# Nanobody design against a CAP domain-containing protein

Target, a CAP domain-containing protein from a Microthrixaceae bacterium: MKTRAKTLLLVPVLAFLLAGCEGGEFARSIQLTNQYREAHGVHVVLNNATLQAKAQNWAEVLAAEGRLVHSNLAEGAGGGWHALGENLAMASSIDEAQQLFVNSPSHRRTLVSSRYNQVGVGVATRGGRYYVVQVFGG

Starting nanobody (VHH): QVQLVESGGGLVQPGRSLRLSCAASGYTISSSDLAWYRQAPGKQRELVASIDRYGDALYADSVKGRFTISRDNGKNTVYLQMNSLKPEDTAVYYCNVLIPNYWGQGTQVTVSS

Computed backbone of the complex, before any changes:
Amino acid sequence: MKTRAKTLLLVPVLAFLLAGCEGGEFARSIQLTNQYREAHGVHVVLNNATLQAKAQNWAEVLAAEGRLVHSNLAEGAGGGWHALGENLAMASSIDEAQQLFVNSPSHRRTLVSSRYNQVGVGVATRGGRYYVVQVFGG
Amino acid sequence: QVQLVESGGGLVQPGRSLRLSCAASGYTISSSDLAWYRQAPGKQRELVASIDRYGDALYADSVKGRFTISRDNGKNTVYLQMNSLKPEDTAVYYCNVLIPNYWGQGTQVTVSS
């Protein structure tokens, strides 16, 4: 697979553009999740760095394996949670991944659960597909 | 190698019924959400129905009360019972296993007088 150039020459923005492209993807996932939650009368979820690191690590595992499987949900989530949840998708875009979550009864329940007030999202790519992991905490 | 094979499609008159089946091989469906999608010519693929491991189902508004999704984990199969068929139901119907994200090849349903 030909990779896009992820490096701008000597411009200080170059390294952040490469990293920022992937960062924009999990921010989009949170945006779409909060739009859906607000449309259903549920408070928004806020980004949590520990959950984000857990979700990113798991997305990379899923991409390396080329398939979806749930994580050990407590592993890497940190302490103090009364509830944890996880959504997984393999899709051609972040928006498609969100549509898959909405169309699945189990994932939809997680998206709108009032038990959660924080989220971390991980995104990894393999073979033109995105592996999207959402970890919710409350 | 995972395969999802849809069957049960065909040409039927309005008001009649069809039952679609999707048999999975190479993967056990018991813990995954399952779905039927359809795509009519010139239109985007749309959800018809989905069902989780506990039997809780979602339906598109256009099929509520007429279609029923079900699963038989022992036969590794998901079904779509389609009653009171209308010309608007004409489409290729696809089954889907959400995790790990497998799709079938589709079966044609044509409702025409």
């Amino acid at each position: 697979m030909k990779t896009r150039a992820k490096t701008l020459l000597l411009v200080p923005v170059l390294a952040f553009l490469l990293a920022g492209c992937e960062g924009g993807e999990f921010a989009r996932s949170i945006q779409l999740t909060n739009q859906y939650r607000e449309a259903h009368g549920v408070h928004v979820v806020l980004n949590n760095a520990t959950l984000q690191a857990k979700a990113q690590n798991w997305a990379e595992v899923l991409a390396a394996e080329g398939r979806l499987v749930h994580s050990n949900l407590a592993e890497g989530a940190g302490g103090g949670w009364h509830a944890l949840g996880e959504n997984l998708a393999m899709a051609s875009s972040i928006d498609e991944a969100q549509q898959l979550f909405v169309n699945s009864p189990s994932h939809r329940r997680t998206l709108v659960s009032s038990r959660y007030n924080q989220v971390g999202v991980g995104v990894a790519t393999r073979g033109g597909r995105y592996y999207v992991v959402q970890v919710f905490g409350g | 190698q995972v395969q999802l094979v849809e069957s049960g499609g065909g040409l039927v008159q309005p008001g009649r019924s069809l039952r679609l089946s999707c048999a999975a091989s190479g993967y056990t469906i018991s813990s995954s959400d399952l779905a039927w999608y359809r795509q009519a010519p010139g239109k985007q693929r749309e959800l018809v129905a989905s069902i989780d491991r506990y039997g809780d189902a979602l339906y598109a508004d256009s099929v509520k009360g007429r279609f029923t999704i079900s699963r038989d984990n022992g036969k590794n199969t998901v079904y779509l019972q389609m009653n009171s068929l209308k010309p608007e139901d004409t489409a290729v119907y696809y089954c889907n296993v959400l995790i790990p994200n497998y799709w079938g090849q589709g079966t044609q349903v044509t409702v025409s007088s």

The site on the target comprised a helical region from Glu96 to Arg109, a strand from Leu88 to Ala91, nearby Arg129, and a loop around Leu68. The starting nanobody met the helical region largely through CDR1, CDR2 and its framework, while CDR3 reached toward the loop and strand. Residues are numbered sequentially along each chain, not by an antibody scheme. All structures and effects on binding were computed, not measured, and may be mistaken.

1. The first candidate carried D33H in CDR1, where Asp33 had hydrogen-bonded to target Ser104 and Ser106, including the backbone of the latter. It was a far poorer predicted binder than the start and could not be placed reliably on the target. A small carboxylate suits closely spaced hydroxyl and backbone donors, and the larger ring probably could not reproduce that fit.

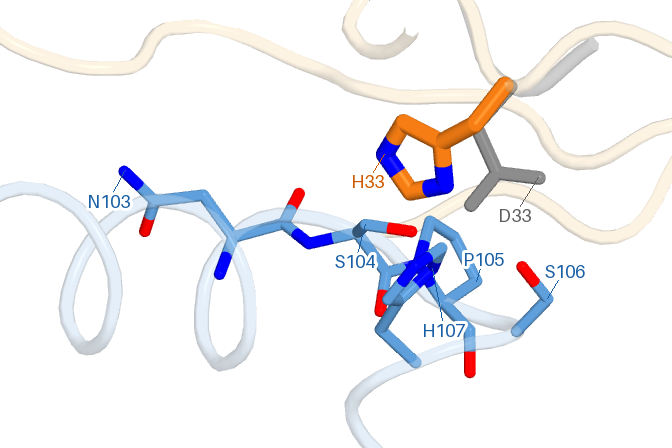
D33H overlaid on the earlier pose near target Ser104 and Ser106, with the old side chain gray, the new one orange and target residues blue. The close-ups each come from a single predicted structure, whose polar contacts are dashed; the discussion ignores those that don't recur across predictions.

2. In CDR3, P100L replaced a proline that only grazed target Arg67 and Leu68. Predicted binding was about the same, so the starting design stayed. The new leucine rested against target Leu68, while binder Leu98 traded target His107 for Ser104. The added hydrophobic contact with the loop apparently brought little net benefit.

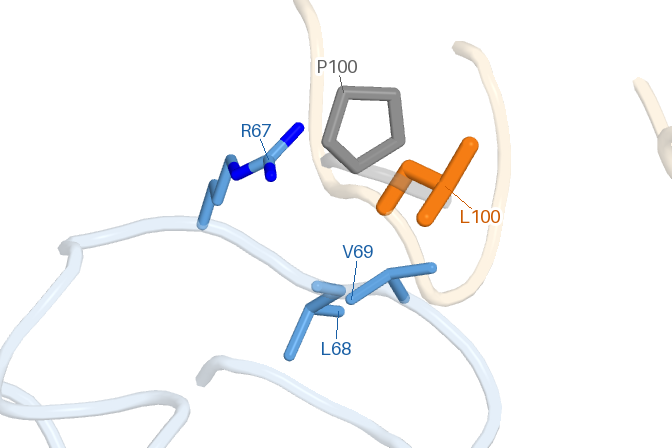
P100L beside target Arg67, Leu68 and Val69.

3. Binder Ile99 lay against target Leu68, His70 and Leu88, and I99Y put an aromatic ring in its place. The result was a far poorer predicted binder, with no dependable pose. Tyrosine may have been too long for the space between the target's loop and strand.

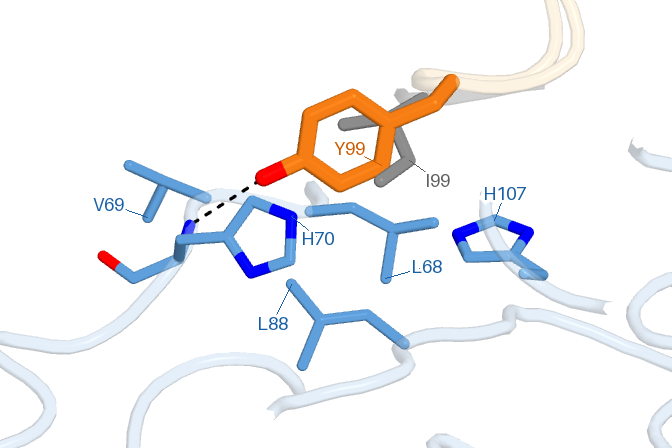
I99Y with target Leu68, His70 and Leu88.

4. The replacement I99P exchanged the same isoleucine for proline. This candidate was a better predicted binder and became the best design so far. Of the isoleucine's partners, Pro99 kept only target Leu68, but binder Asp33 gained contact with target Pro105, and binder Leu98 with target Leu100. Proline restricts the backbone, so it may have shaped CDR3 in a way that helped other residues settle.

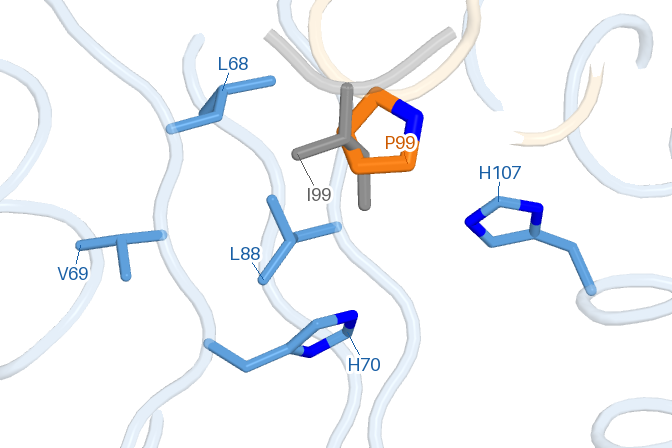
I99P with target Leu68, His70, Leu88 and His107.

5. Next came N101L in CDR3. Binder Asn101 had hydrogen-bonded to the backbone of target Met90 and touched target Leu100. The candidate was a poorer predicted binder and was dropped. Leucine lay against target Met90, but its side chain cannot form hydrogen bonds, a plausible reason for the decline.

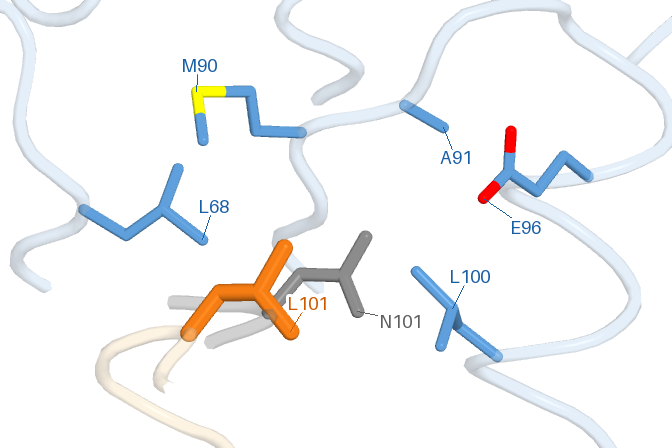
N101L near target Met90, Ala91 and Leu100.

6. This candidate combined S50H and P100M. Binder Ser50 had hydrogen-bonded to the backbone of target Asn103 and touched target Pro105, while binder Pro100 now rested on target Leu68. The pair gave a far poorer predicted binder whose position on the target was uncertain. Histidine may have crowded the helical region, although it was not tried alone.

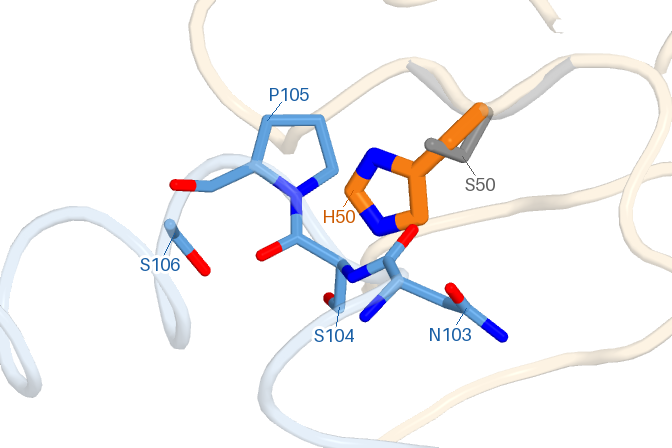
S50H overlaid on the earlier pose, with target Asn103 and Pro105.

7. Here P100M was paired with A57T, at a CDR2 alanine that had no lasting target contact. A better predicted binder resulted, and both replacements were carried forward. Met100 lay against target Arg67 and Leu68, and Thr57 brushed target Pro105. Binder Leu58 added contacts with target Asn103 and Ser104, binder Asp33 traded its bond to the target's Ser106 backbone for one to His107, and binder Asp33 and Ser50 lost contact with target Pro105. The gain could not be assigned to either replacement, but it pointed to S50H as the likely problem in candidate 6.

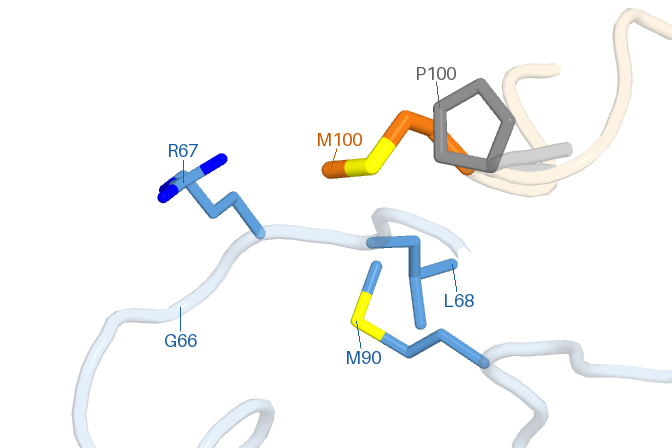
P100M beside target Arg67, Leu68 and Met90.

8. In CDR2, L58W replaced a leucine that lay across target Asn103, Ser104, Pro105 and Arg108. This was a far poorer predicted binder than the best design so far, and no reliable pose emerged. The indole was probably too bulky for a surface that accommodated leucine.

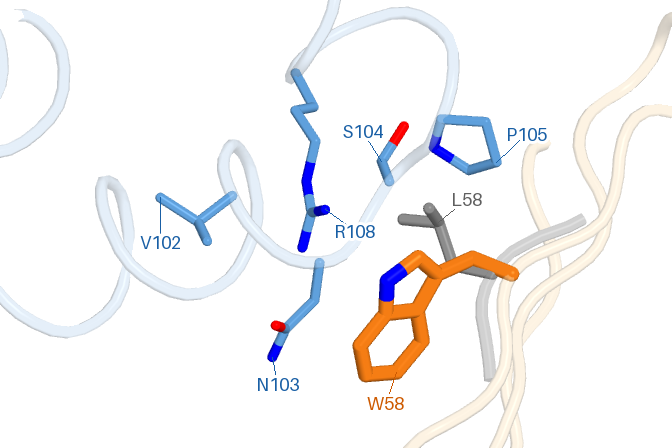
L58W overlaid on the earlier pose, with target Asn103, Pro105 and Arg108.

9. The replacement D33Y removed the aspartate then hydrogen-bonding to target Ser104, Ser106 and His107. It made a far poorer predicted binder, without a trustworthy placement. Together with D33H, it suggested that this polar spot needs a small hydrogen-bond acceptor, though size and charge were not tested separately.

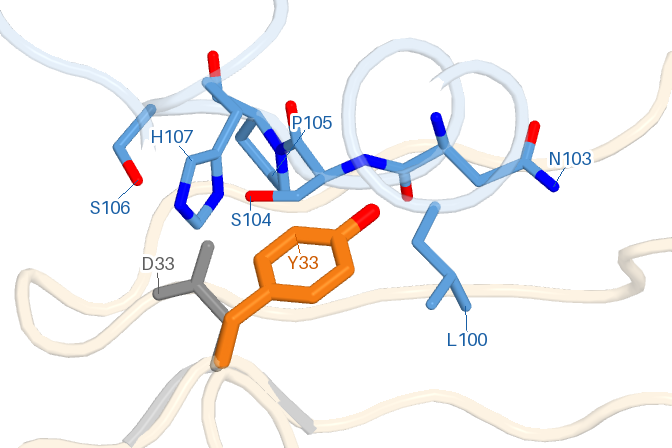
D33Y overlaid on the earlier pose, with target Ser104, Ser106 and His107.

10. With M100T, a short branched side chain replaced the methionine lying on target Arg67 and Leu68. The candidate was a better predicted binder and took over as the best design so far. Thr100 only skimmed target Leu68, Met90 and Leu100, and binder Pro99 left target Leu68. Binder Asp33 and Ser50 regained target Pro105, and Asp33 again bonded to the target's Ser106 backbone instead of His107. The benefit may have come from how the whole nanobody sat, since threonine itself touched so little.

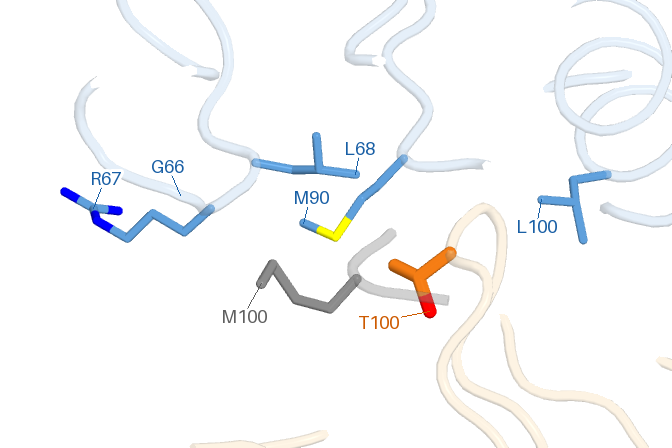
M100T among target Arg67, Leu68, Met90 and Leu100.

11. Two isoleucines entered through L58I and P99I. Binder Leu58 had touched target Asn103, Pro105 and Arg108. Binder Pro99 by now nestled among target Ala89, Leu100, Phe101 and His107, with a main-chain hydrogen bond to target Met90. This was a far poorer predicted binder. Ile58 kept the leucine's partners and added target Ser104, but Ile99 contacted only target Leu68, and binder residues 99 and 101 both lost their main-chain bonds to target Met90. Losing the pairing with the strand was a likely cause, though neither replacement was isolated here.

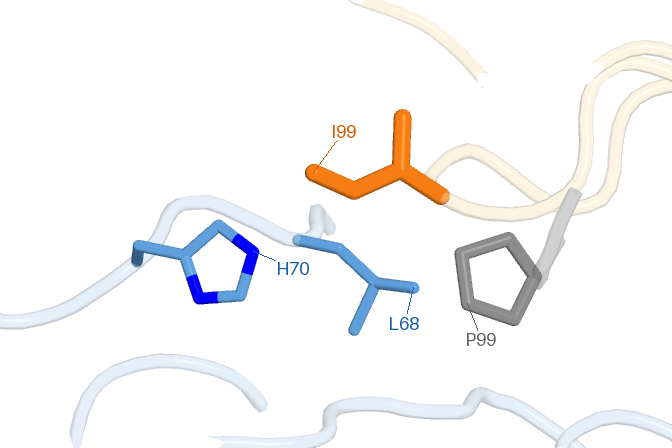
P99I near target Leu68 and His70, with the old binder overlaid on the new pose.

12. The same P99I was combined with S30R, at a CDR1 serine with no persistent target contact. The outcome was a far poorer predicted binder. Arg30 found no steady partner either. Ile99 kept the bond to target Met90 and touched target Leu68, Leu88, Leu100 and His107, but binder Asp33 and Leu98 lost some of their contacts. Read alongside candidates 4 and 11, this suggested that proline at position 99 supported the wider interface, although a cost from S30R could not be excluded.

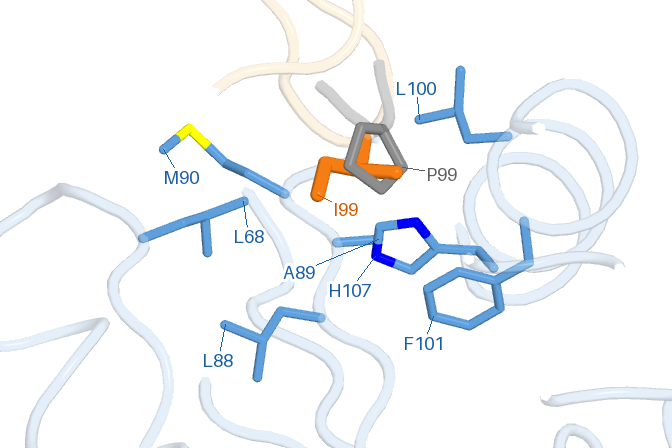
P99I among target Leu68, Leu88, Met90, Leu100 and His107.

13. Binder Asp56 formed a salt bridge with target Arg109, and D56Y removed its charge. The candidate was a comparable predicted binder and was not adopted. Tyr56 made only glancing contact with target Pro105 and Arg109. The bridge seemed dispensable, perhaps because binder Asp52 also paired with that arginine.

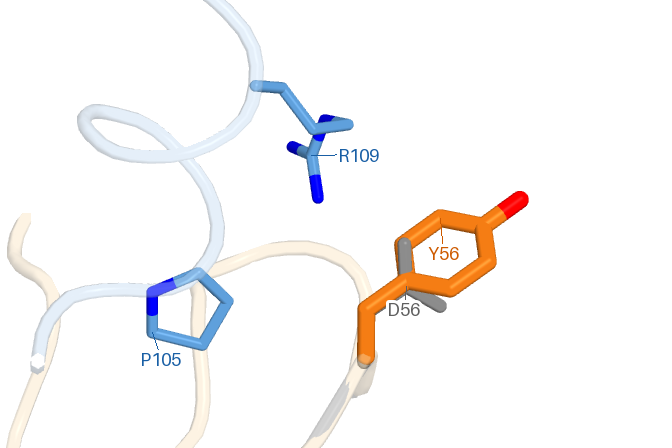
D56Y beside target Pro105 and Arg109.

14. The replacements L58D and N101F came together. Binder Leu58 had lain on target Asn103, Pro105 and Arg108, while binder Asn101 touched target Ala91 and shared a main-chain hydrogen bond with target Met90. They produced a far poorer predicted binder. Asp58 formed a salt bridge with target Arg108, and Phe101 kept the main-chain bond while contacting target Met90, Ala91 and Arg129. However, binder Ser50 lost its bond to target Asn103, and binder Asp56 its bridge to target Arg109. The new contacts apparently did not offset the disturbance to CDR2, and each replacement's share remained unknown.

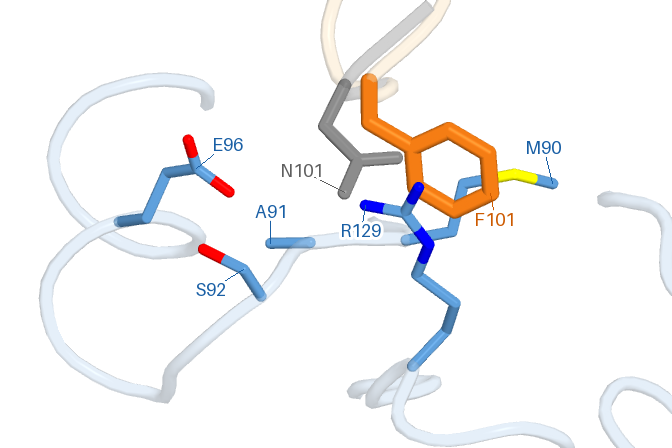
N101F with target Met90, Ala91 and Arg129.

15. In T100S, a methyl group was removed from the threonine that lightly touched target Leu68, Met90 and Leu100. The candidate was a far poorer predicted binder. Ser100 still grazed target Leu68 and Met90, while binder Asp33 lost its packing against target Ser104 and Pro105 and its bond to the Ser106 backbone. New hydrogen bonds appeared as well, so the contacts did not explain so large a decline. Threonine's branching may have helped hold CDR3 in shape.

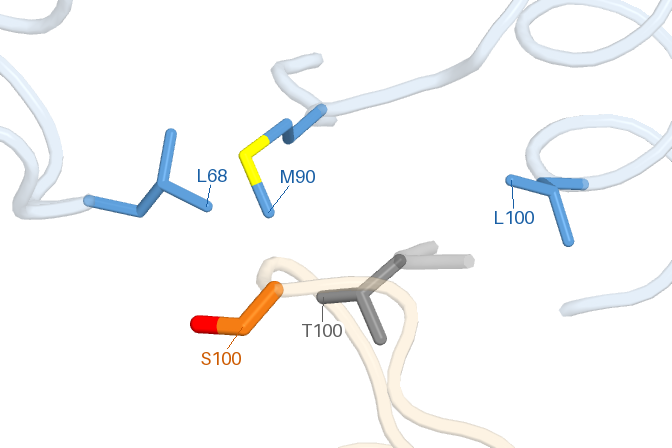
T100S near target Leu68, Met90 and Leu100.

16. With L58Y, tyrosine replaced the leucine spanning target Asn103, Pro105 and Arg108. A far poorer predicted binder resulted. Tyr58 retained only a faint contact with target Arg108. As with tryptophan, a large flat ring seemed unable to follow this surface.

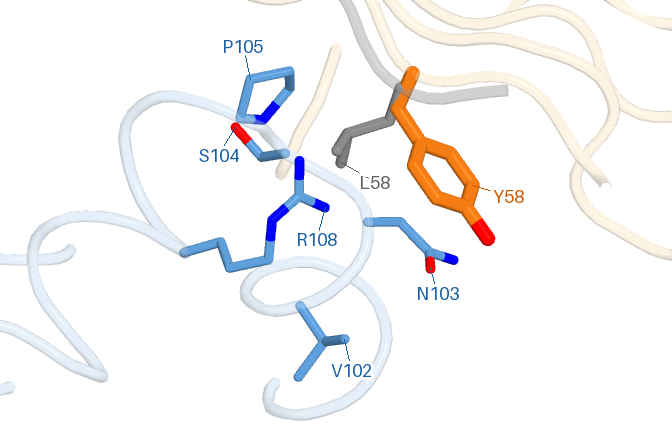
L58Y with target Asn103, Pro105 and Arg108.

17. Opposite charges were introduced by S50R and N101D. Binder Ser50 had engaged the target's Asn103 backbone and Pro105, and binder Asn101 the target's Met90 backbone and Ala91. This candidate was a far poorer predicted binder and had no convincing pose. Arginine may have been too large for position 50, as suspected for histidine, but the aspartate could also have contributed.

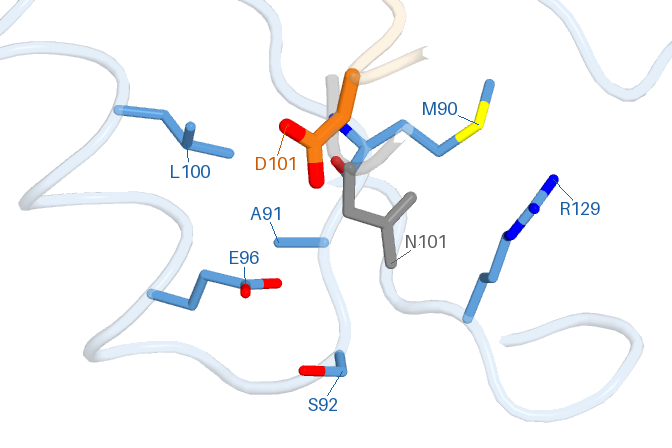
N101D overlaid on the earlier pose, with target Met90, Ala91, Glu96 and Arg129.

18. The replacement D56I put a hydrophobic side chain where aspartate had paired with target Arg109. Predicted binding was essentially unchanged, and Asp56 was retained. Ile56 just brushed target Pro105 and Arg109, supporting the inference from D56Y that this salt bridge contributed little.

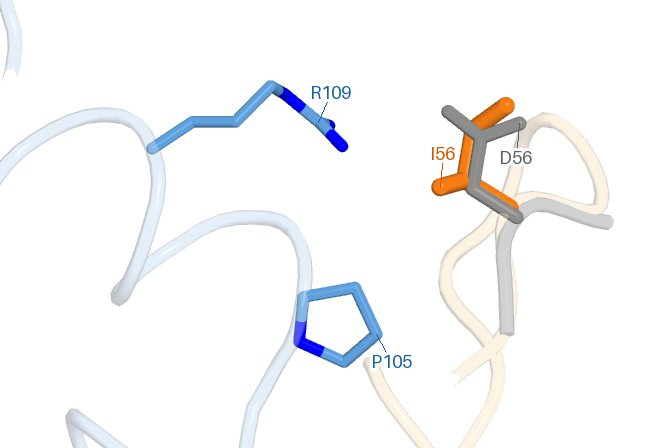
D56I beside target Pro105 and Arg109.

The best design overall was candidate 10, a far better predicted binder than the start, with a confidently modelled interface. It differed from the start by A57T, I99P and P100T.

Final nanobody: QVQLVESGGGLVQPGRSLRLSCAASGYTISSSDLAWYRQAPGKQRELVASIDRYGDTLYADSVKGRFTISRDNGKNTVYLQMNSLKPEDTAVYYCNVLPTNYWGQGTQVTVSS

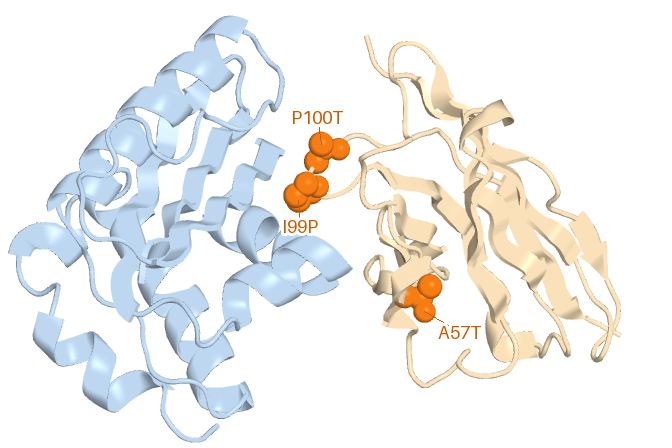
The final complex, with the target pale blue, the binder pale orange and the side chains that differ from the start as orange spheres.

Against the target's helical region, the predictions favored compact side chains: binder Asp33 to hydrogen-bond with target Ser104 and Ser106, binder Leu58 to cover target Asn103, Pro105 and Arg108, and probably a small polar residue such as Ser50 to reach the target's Asn103 backbone. Binder position 56 tolerated uncharged residues. Binder Tyr37 and Leu47 also met target Asn103, and binder Asp52 paired with target Arg109, but these were never varied.

In CDR3, the predictions favored Pro99, Thr100 and Asn101, with the main chains of residues 99 and 101 bonded to target Met90, flanked by packing from the unvaried binder Leu98 and Tyr102. They disfavored aromatic rings at binder positions 33, 58 and 99, serine at 100, leucine at 101 and, less certainly, large residues at 50. In these models, a close fit and a suitable loop shape appeared to matter more than added bulk.